The target is a PD(D/E)XK endonuclease domain-containing protein from Bacteria.

Target sequence: MSGIPIASKMLGDAGEHYALSQLTFAGKPAMKMPEGWEGYDLAYESGTGLVRISVKTRSESEGWSTSRWFTFDDRRECEWIVFVFKPKSGVLRSWILPFAAACRLANQPGPRRKNAHIRDLSWAKLNTPPLSQYESNWNLERGGS

Starting binder, 63 residues: MEKTNEELLKEGLEILERYEKDGYTSKEDIKYLAQILDIVDDRGDFDNYPINSEIYDVVTANQ

Predicted structure:
């Protein structure tokens, strides 16, 4: 048996739908981009222009540290990135970061990283200041630092 | 006594060197590398040691 289980694609779709619902409750009527769309997963029209949002979703699994780290391409054309984590309990956790902050605070790529634009954000960083301020940040507040 | 980041990463480097030489590493070694990363990251020091990204790449390639 090889390849990625079909659940990972469904998990990503679920994370995007979750983010749509949460943004809608926050008064931000986002739309999911069509399949095959590049650069961002969601968008909504604000009073000052299009707001583009990327969504990365992970679930709890074996391999503790790698299941709780999020990867993303720092070249994405979005203003916000959403990290959704589904623990075994099923109670979702989320962080909504300004994309520039995610890029600034992501772990430094090492000299052996094949693609230095693929960045990592760890569970520890998301759960400590300053990034912890962005947990459940569905109002899209930029915050400090 | 708790091991310092330097002691842990020296152990991690030894595992990486065997992996590069042999092209293979054990599940126990991969688990220990992952534990080293968790400890160093929890201490806020992941970015202070460039080898951590190398360890991360090996861990993710062998899961």

Everything said here about structure and binding is computed, and none of it has been measured at the bench.

### S53D

S53 sits in the binder's third helix. The starting design has no reliable predicted pose, so what S53 touches on the target is unknown. Does the S53D variant enhance predicted binding?

No, it is predicted to bind less well. D53 has no dependable contacts either, so the pose cannot say why. Aspartate is larger than serine and adds a negative charge, and either could be unwelcome. The starting design remains the running best.

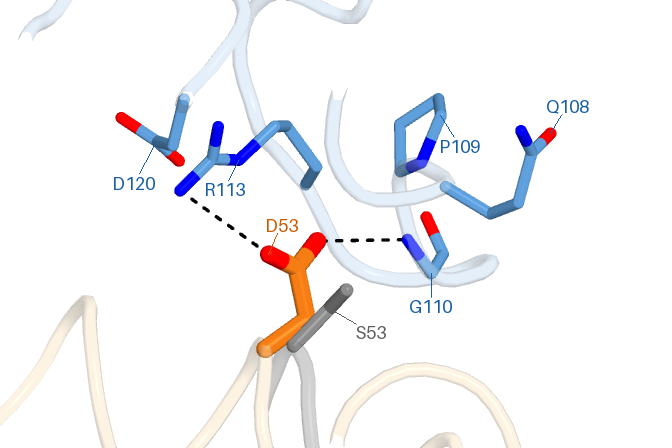
S53D, with the old side chain in gray, the new one in orange and target residues including P109, G110 and R113 in blue. Here and below, any dashes link polar atoms that lie close in one sampled model; the text goes by what most predictions agree on, which may be fewer bonds.

### D47S

D47 lies in the loop before helix 3, and its contacts in the starting design are also unknown. A colleague thinks D47S binds the target more poorly than the running best. Is that true?

No, predicted binding is comparable. The mutation swaps a charged side chain for a small polar one, but with no trustworthy pose before or after, there is no contact to explain the tie. D47 stays.

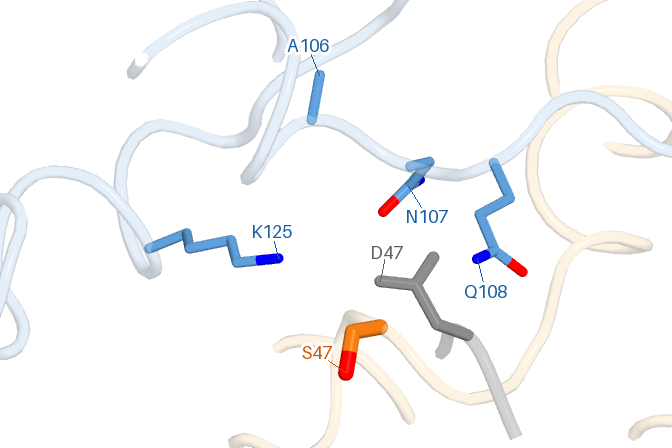
D47S near the target's N107, Q108 and K125.

### D38L, D41T, Y56N

Three mutations arrive together: D38L and D41T in helix 2, and Y56N in helix 3. What the old residues touch is still unresolved. Which better describes this design: a stronger binder than the running best, or a weaker one?

A weaker one, by prediction. Two acids and an aromatic ring disappear at once, and the new residues have no reliable contacts. The loss cannot be pinned on any one of the three, and none is kept.

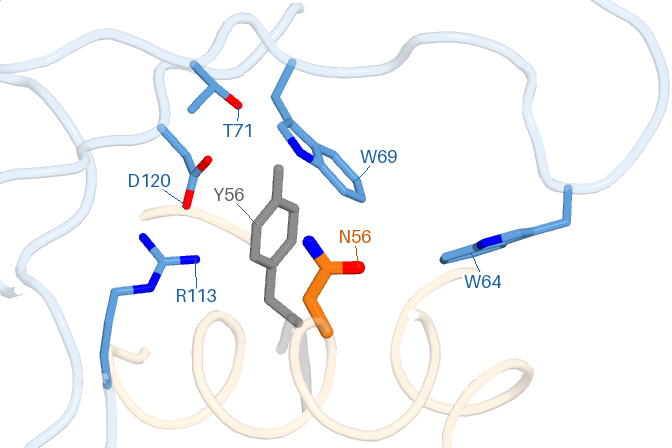
Y56N, one of the three mutations, near the target's W69, T71 and D120.

### E54D

E54 is in helix 3, its contacts unknown like the others. The mutation keeps the negative charge and shortens the side chain. Would E54D be a step backward for this binder?

No, a step forward: predicted binding is better. The pose now becomes clear, with D54 against the target's G110 and R112, forming a salt bridge with R112 and hydrogen bonding to its backbone. An acid beside a positive arginine is a natural pairing, and the shorter one may simply fit better here. D54 joins the running best.

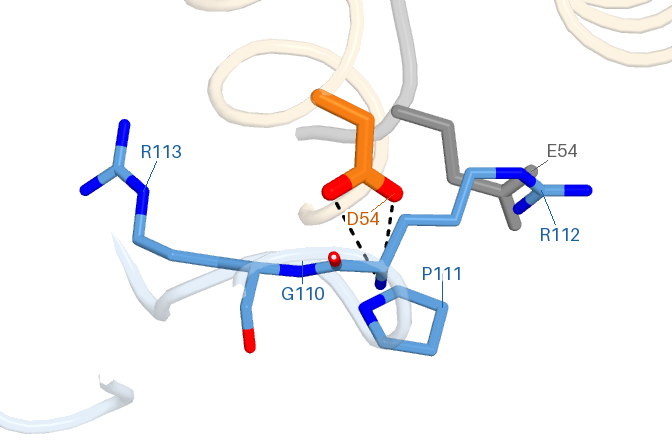
E54D beside the target's G110, R112 and R113.

### E20P, L37A, D38E

In the running best, E20 of helix 1 forms a salt bridge with the target's R112. In helix 2, L37 rests against W69 and D38 hydrogen bonds to S65. All three change here. Does the combined variant enhance predicted binding?

No, it is predicted to reduce it, and the reliable pose is lost. Alanine offers W69 less greasy surface than leucine, which may contribute, but proline and the longer acid arrive alongside it and the design cannot separate them. All three are dropped.

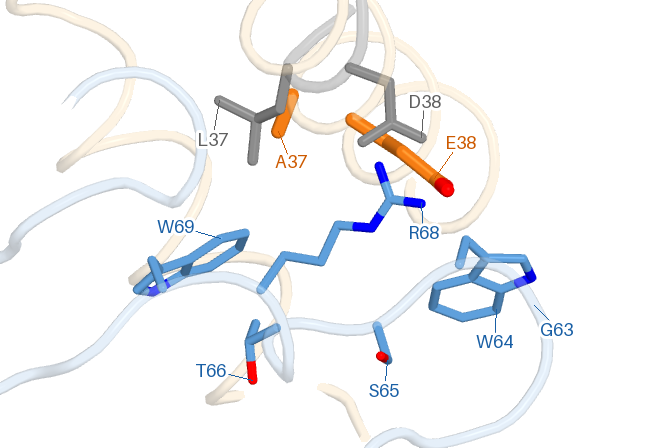
L37A and D38E near the target's W64, S65 and W69.

### G12A, D38H, F46M

G12, in helix 1, has no lasting contact with the target. D38 hydrogen bonds to S65, and F46, in the loop before helix 3, lies against A124 and K125. Is a colleague right that changing all three gives a poorer binder than the running best?

No, this design is predicted to bind better. H38 now lies against the target's W64, R68 and W69, and hydrogen bonds to R68 and to the backbone of S65. A12 and M46 make no lasting contact. Elsewhere, K31 and Q35 reach W64, and D41 forms a salt bridge with R68. Histidine's aromatic ring plausibly suits the two tryptophans, though the trio was never split. All three mutations are carried forward.

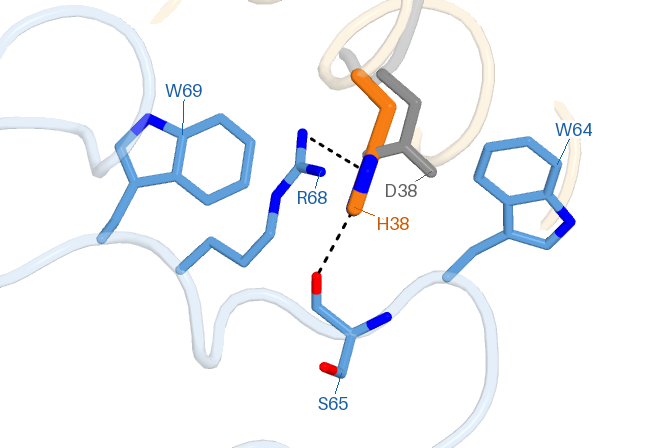
D38H among the target's W64, S65, R68 and W69.

### V40I

V40 is in helix 2 and has no steady contact with the target. Isoleucine is slightly larger and just as greasy. Which better describes the V40I variant: a stronger binder than the running best, or a weaker one?

A weaker one, the prediction says. I40 does not touch the target either. Elsewhere, Y56 gains contact with D120, while S53 loses its hydrogen bond to the backbone of G110. That lost bond may be part of the reason, but the link to position 40 is unclear. V40 stays.

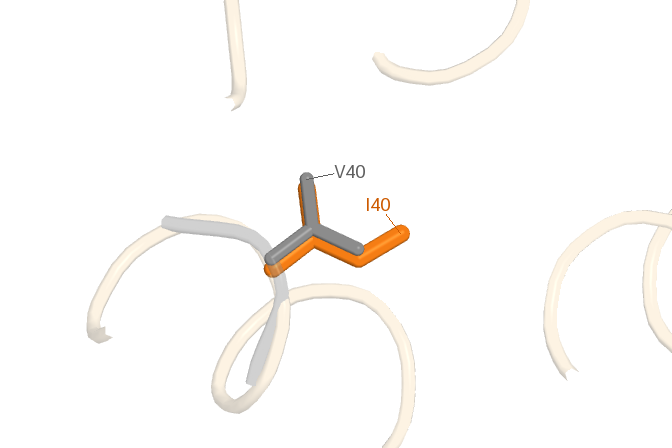
V40I, with no target residue close enough to be drawn.

### M46E

M46, in the loop, makes no lasting contact in the running best. The mutation replaces a greasy side chain with a negatively charged one. Would M46E be a step backward for this binder?

No, more like standing still: predicted binding is about the same. E46 finds no steady partner. S53 gives up its hydrogen bond to the backbone of G110 and makes one to D120, an exchange that may roughly balance. M46 is retained.

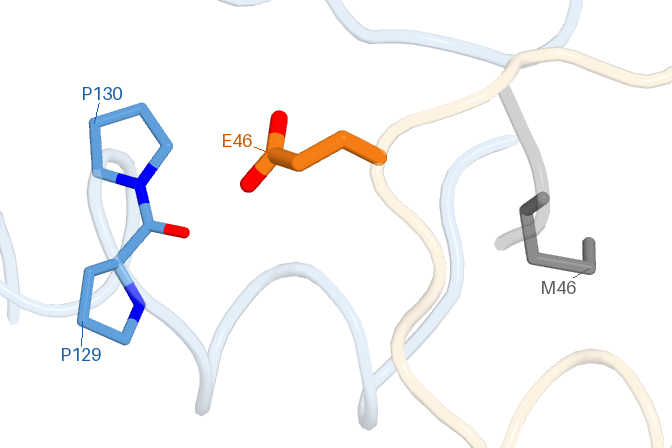
M46E, with the old binder laid onto the new pose, near the target's P129 and P130.

### Q35E, H38D, D54E

Q35 lies against the target's W64. H38 covers W64, R68 and W69 and hydrogen bonds to R68 and the backbone of S65. D54 forms a salt bridge with R112 and hydrogen bonds to the backbone of R112 and R113. Does changing all three enhance predicted binding?

No, binding is predicted to be far worse, with no dependable pose left. Two of the mutations restore starting residues, and H38D takes an aromatic ring away from the tryptophans. That may matter, but the blame stays shared. None is adopted.

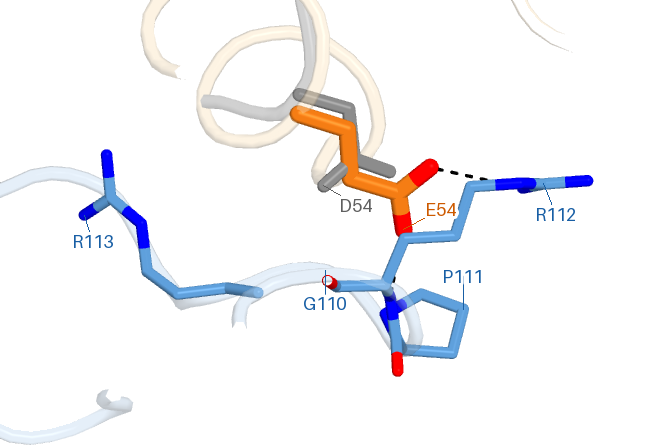
D54E, one of the three mutations, near the target's G110, R112 and R113.

### M46A

Here the same loop position, still without a steady contact, shrinks from methionine to alanine. A colleague expects M46A to bind the target more poorly than the running best. Is that a fair view?

Yes, the prediction agrees with your colleague: binding is worse. Yet A46 touches nothing steadily, just like M46, and no other contact changes. The contacts therefore do not explain the drop. M46 stays.

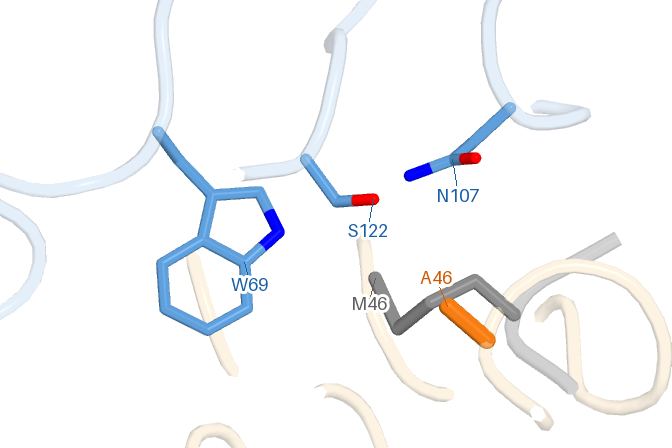
M46A near the target's W69, N107 and S122.

### A34S

A34 is in helix 2, tucked against the target's W64. Serine is nearly the same size but polar. Which better describes the A34S variant: a stronger binder than the running best, or a weaker one?

A weaker one, and by a large predicted margin. S34 gains a hydrogen bond to S65, but K31 and Q35 lose their contact with W64, and H38 loses W69. One new polar bond probably does not repay that much lost contact with the tryptophans. A34 stays.

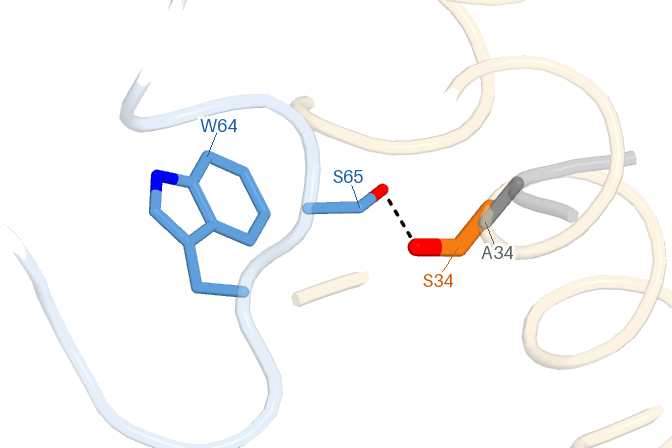
A34S beside the target's W64 and S65.

### S53R

S53 now has a clear role: it sits against the target's P109, hydrogen bonds to the backbone of G110, and uses its own backbone to bond with R113. Would S53R be a step backward for this binder?

Yes, predicted binding worsens greatly, and no reliable pose survives. Arginine is much bulkier than serine, so a likely reason is that it does not fit in this close spot. S53 stays.

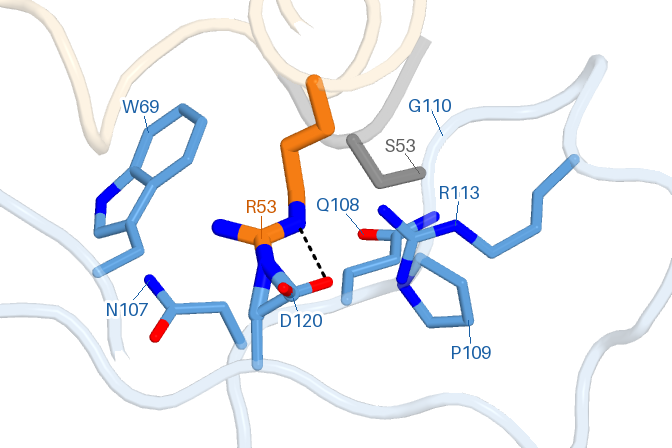
S53R near the target's P109, G110 and R113.

### L37Q, M46F, Q63L

L37 rests against the target's W69, M46 has no steady contact, and Q63, near the end of the chain, lies against S65. M46F restores the starting residue. Does the triple variant enhance predicted binding?

No, it is predicted to be far weaker, and the pose is no longer reliable. L37Q sets a polar side chain where a greasy one met W69, which may hurt, but the three changes cannot be told apart. All are set aside.

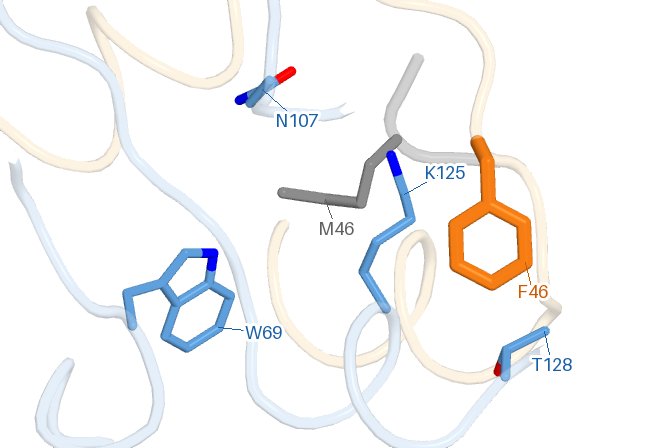
M46F, laid onto the earlier design's pose, near the target's W69, N107 and K125.

### E20K

E20, in helix 1, forms a salt bridge with the target's R112. The mutation reverses its charge. Is it true, as a colleague thinks, that E20K binds more poorly than the running best?

No, predicted binding is far stronger. K20 itself makes no steady contact, and its salt bridge is gone. D41 trades its salt bridge with R68 for hydrogen bonds to the backbone of W123 and A124, and A34 gains S65. S53 loses its backbone bond to R113, and D54 its contact with G110. The D41 bonds may help, but the contacts do not fully account for so large a gain. K20 joins the running best.

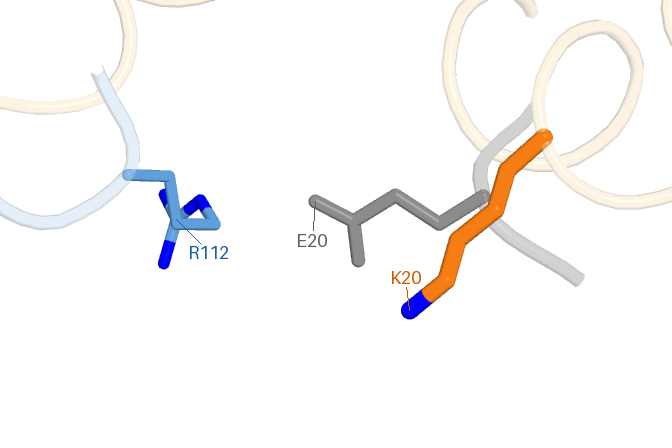
E20K near the target's R112.

### K31T, D47Q, Q63A

K31 only grazes the target's W64. D47 forms a salt bridge with K125 and hydrogen bonds to the backbone of Q108. Q63 lies against S65 and hydrogen bonds to T66. Which better describes the triple variant: a stronger binder than the running best, or a weaker one?

A far weaker one, by prediction, with no trustworthy pose. D47Q removes the charge that paired with K125, a plausible part of the loss, though the three are not separated. None is kept.

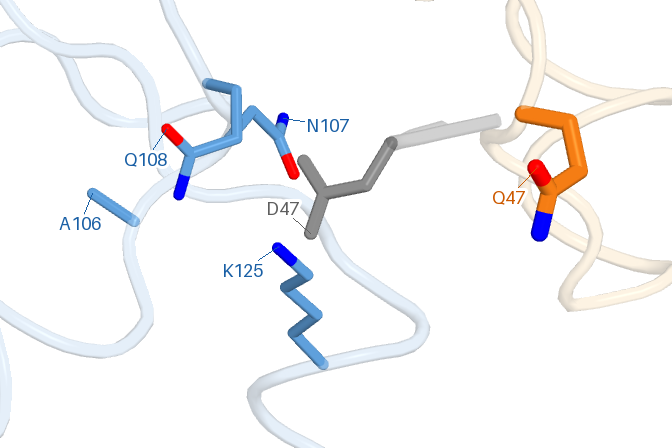
D47Q, laid onto the earlier design's pose, near the target's Q108 and K125.

### Q35H, S53E, D57G

Q35 lies against the target's W64. S53 touches P109 and hydrogen bonds to R113 and to the backbone of G110. D57, also in helix 3, forms a salt bridge with R113. Would changing all three be a step backward?

Yes, predicted binding is far worse and the pose becomes unreliable. D57G gives up a charge that answered R113, which may contribute, but no single mutation can be blamed. All three old residues stay.

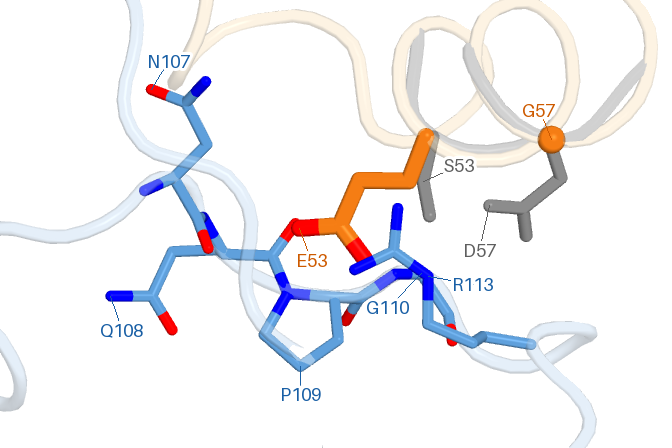
S53E and D57G, laid onto the earlier design's pose, near the target's P109, G110 and R113.

### V40I, on the newer background

V40 still has no steady contact with the target, but the binder around it now carries K20. Does V40I enhance predicted binding this time?

No, predicted binding is essentially unaltered. I40 touches nothing steadily, and no other contact shifts, which fits a small change away from the interface. V40 stays.

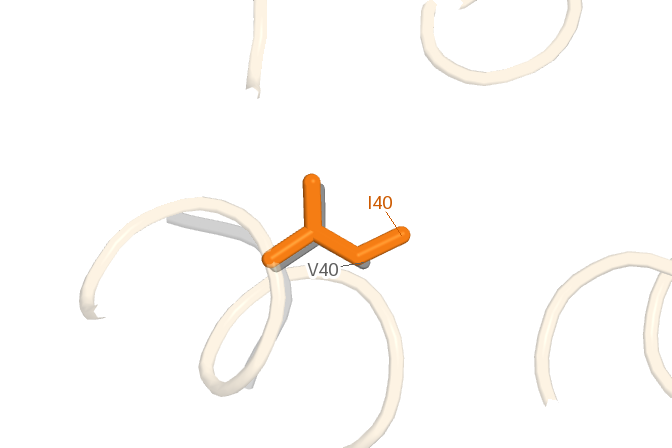
V40I in the newer design, with no target residue close enough to be drawn.

### A61E

A61, late in helix 3, has no steady contact with the target. Glutamate would bring length and negative charge. Is a colleague right that A61E binds more poorly than the running best?

Yes, far more poorly, by prediction. E61 does form a salt bridge with R112, and Y56 gains T71. But D47 loses contact with Q108, and S53 swaps its bonds to R113 and the G110 backbone for one to the Q108 backbone. The new salt bridge probably does not make up for that disturbance. A61 stays.

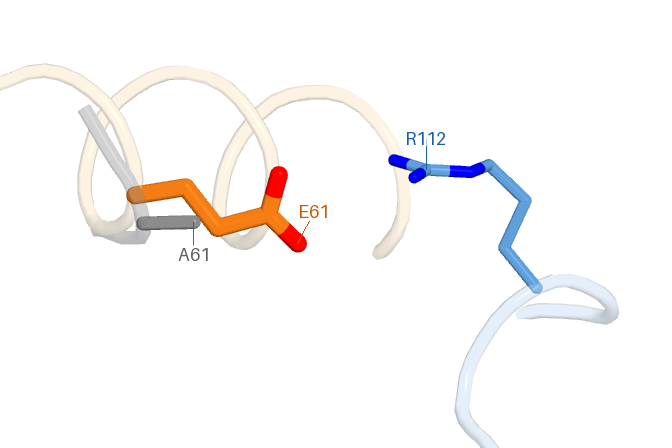
A61E near the target's R112.

### What this target wants from a binder

The overall best is the starting design plus G12A, E20K, D38H, F46M and E54D, predicted to bind far better than the start.

Final binder: MEKTNEELLKEALEILERYKKDGYTSKEDIKYLAQILHIVDDRGDMDNYPINSDIYDVVTANQ

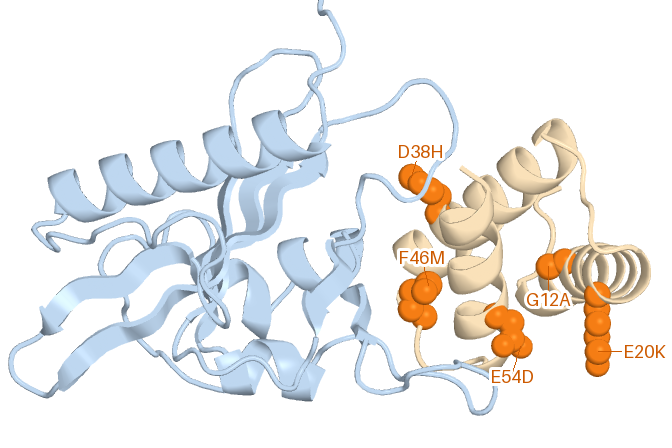
The whole final complex, with the target in pale blue, the binder in pale orange and the side chains that differ from the start as orange spheres.

The predictions favor a helix 2 that covers the target's W64 and W69. Position 34 wants a small, nonpolar residue, since serine alone costs a great deal. Leucine at 37 and histidine at 38 suit the tryptophans, though both were tested only in company. D41 reaches the backbone of W123 and A124.

Helix 3 meets the arginines. Position 54 wants an acid, preferably the shorter aspartate, for R112, and D57 pairs with R113. Position 53 should stay small: aspartate and arginine each weaken predicted binding alone. Y56 lies against T66, W69 and D120, and its replacement was tried only within a losing group.

In the loops, D47 pairs with K125 and Q63 bonds with T66. The case for D47 is mixed, because serine made no difference in the starting design. At 46, methionine is favored over alanine but about equal to glutamate.

What to avoid is bulk at 53, polarity at 34, and an added acid at 61, even though it finds R112. Lysine at 20 is strongly favored for reasons the contacts leave open, a reminder that a salt bridge is not always worth keeping.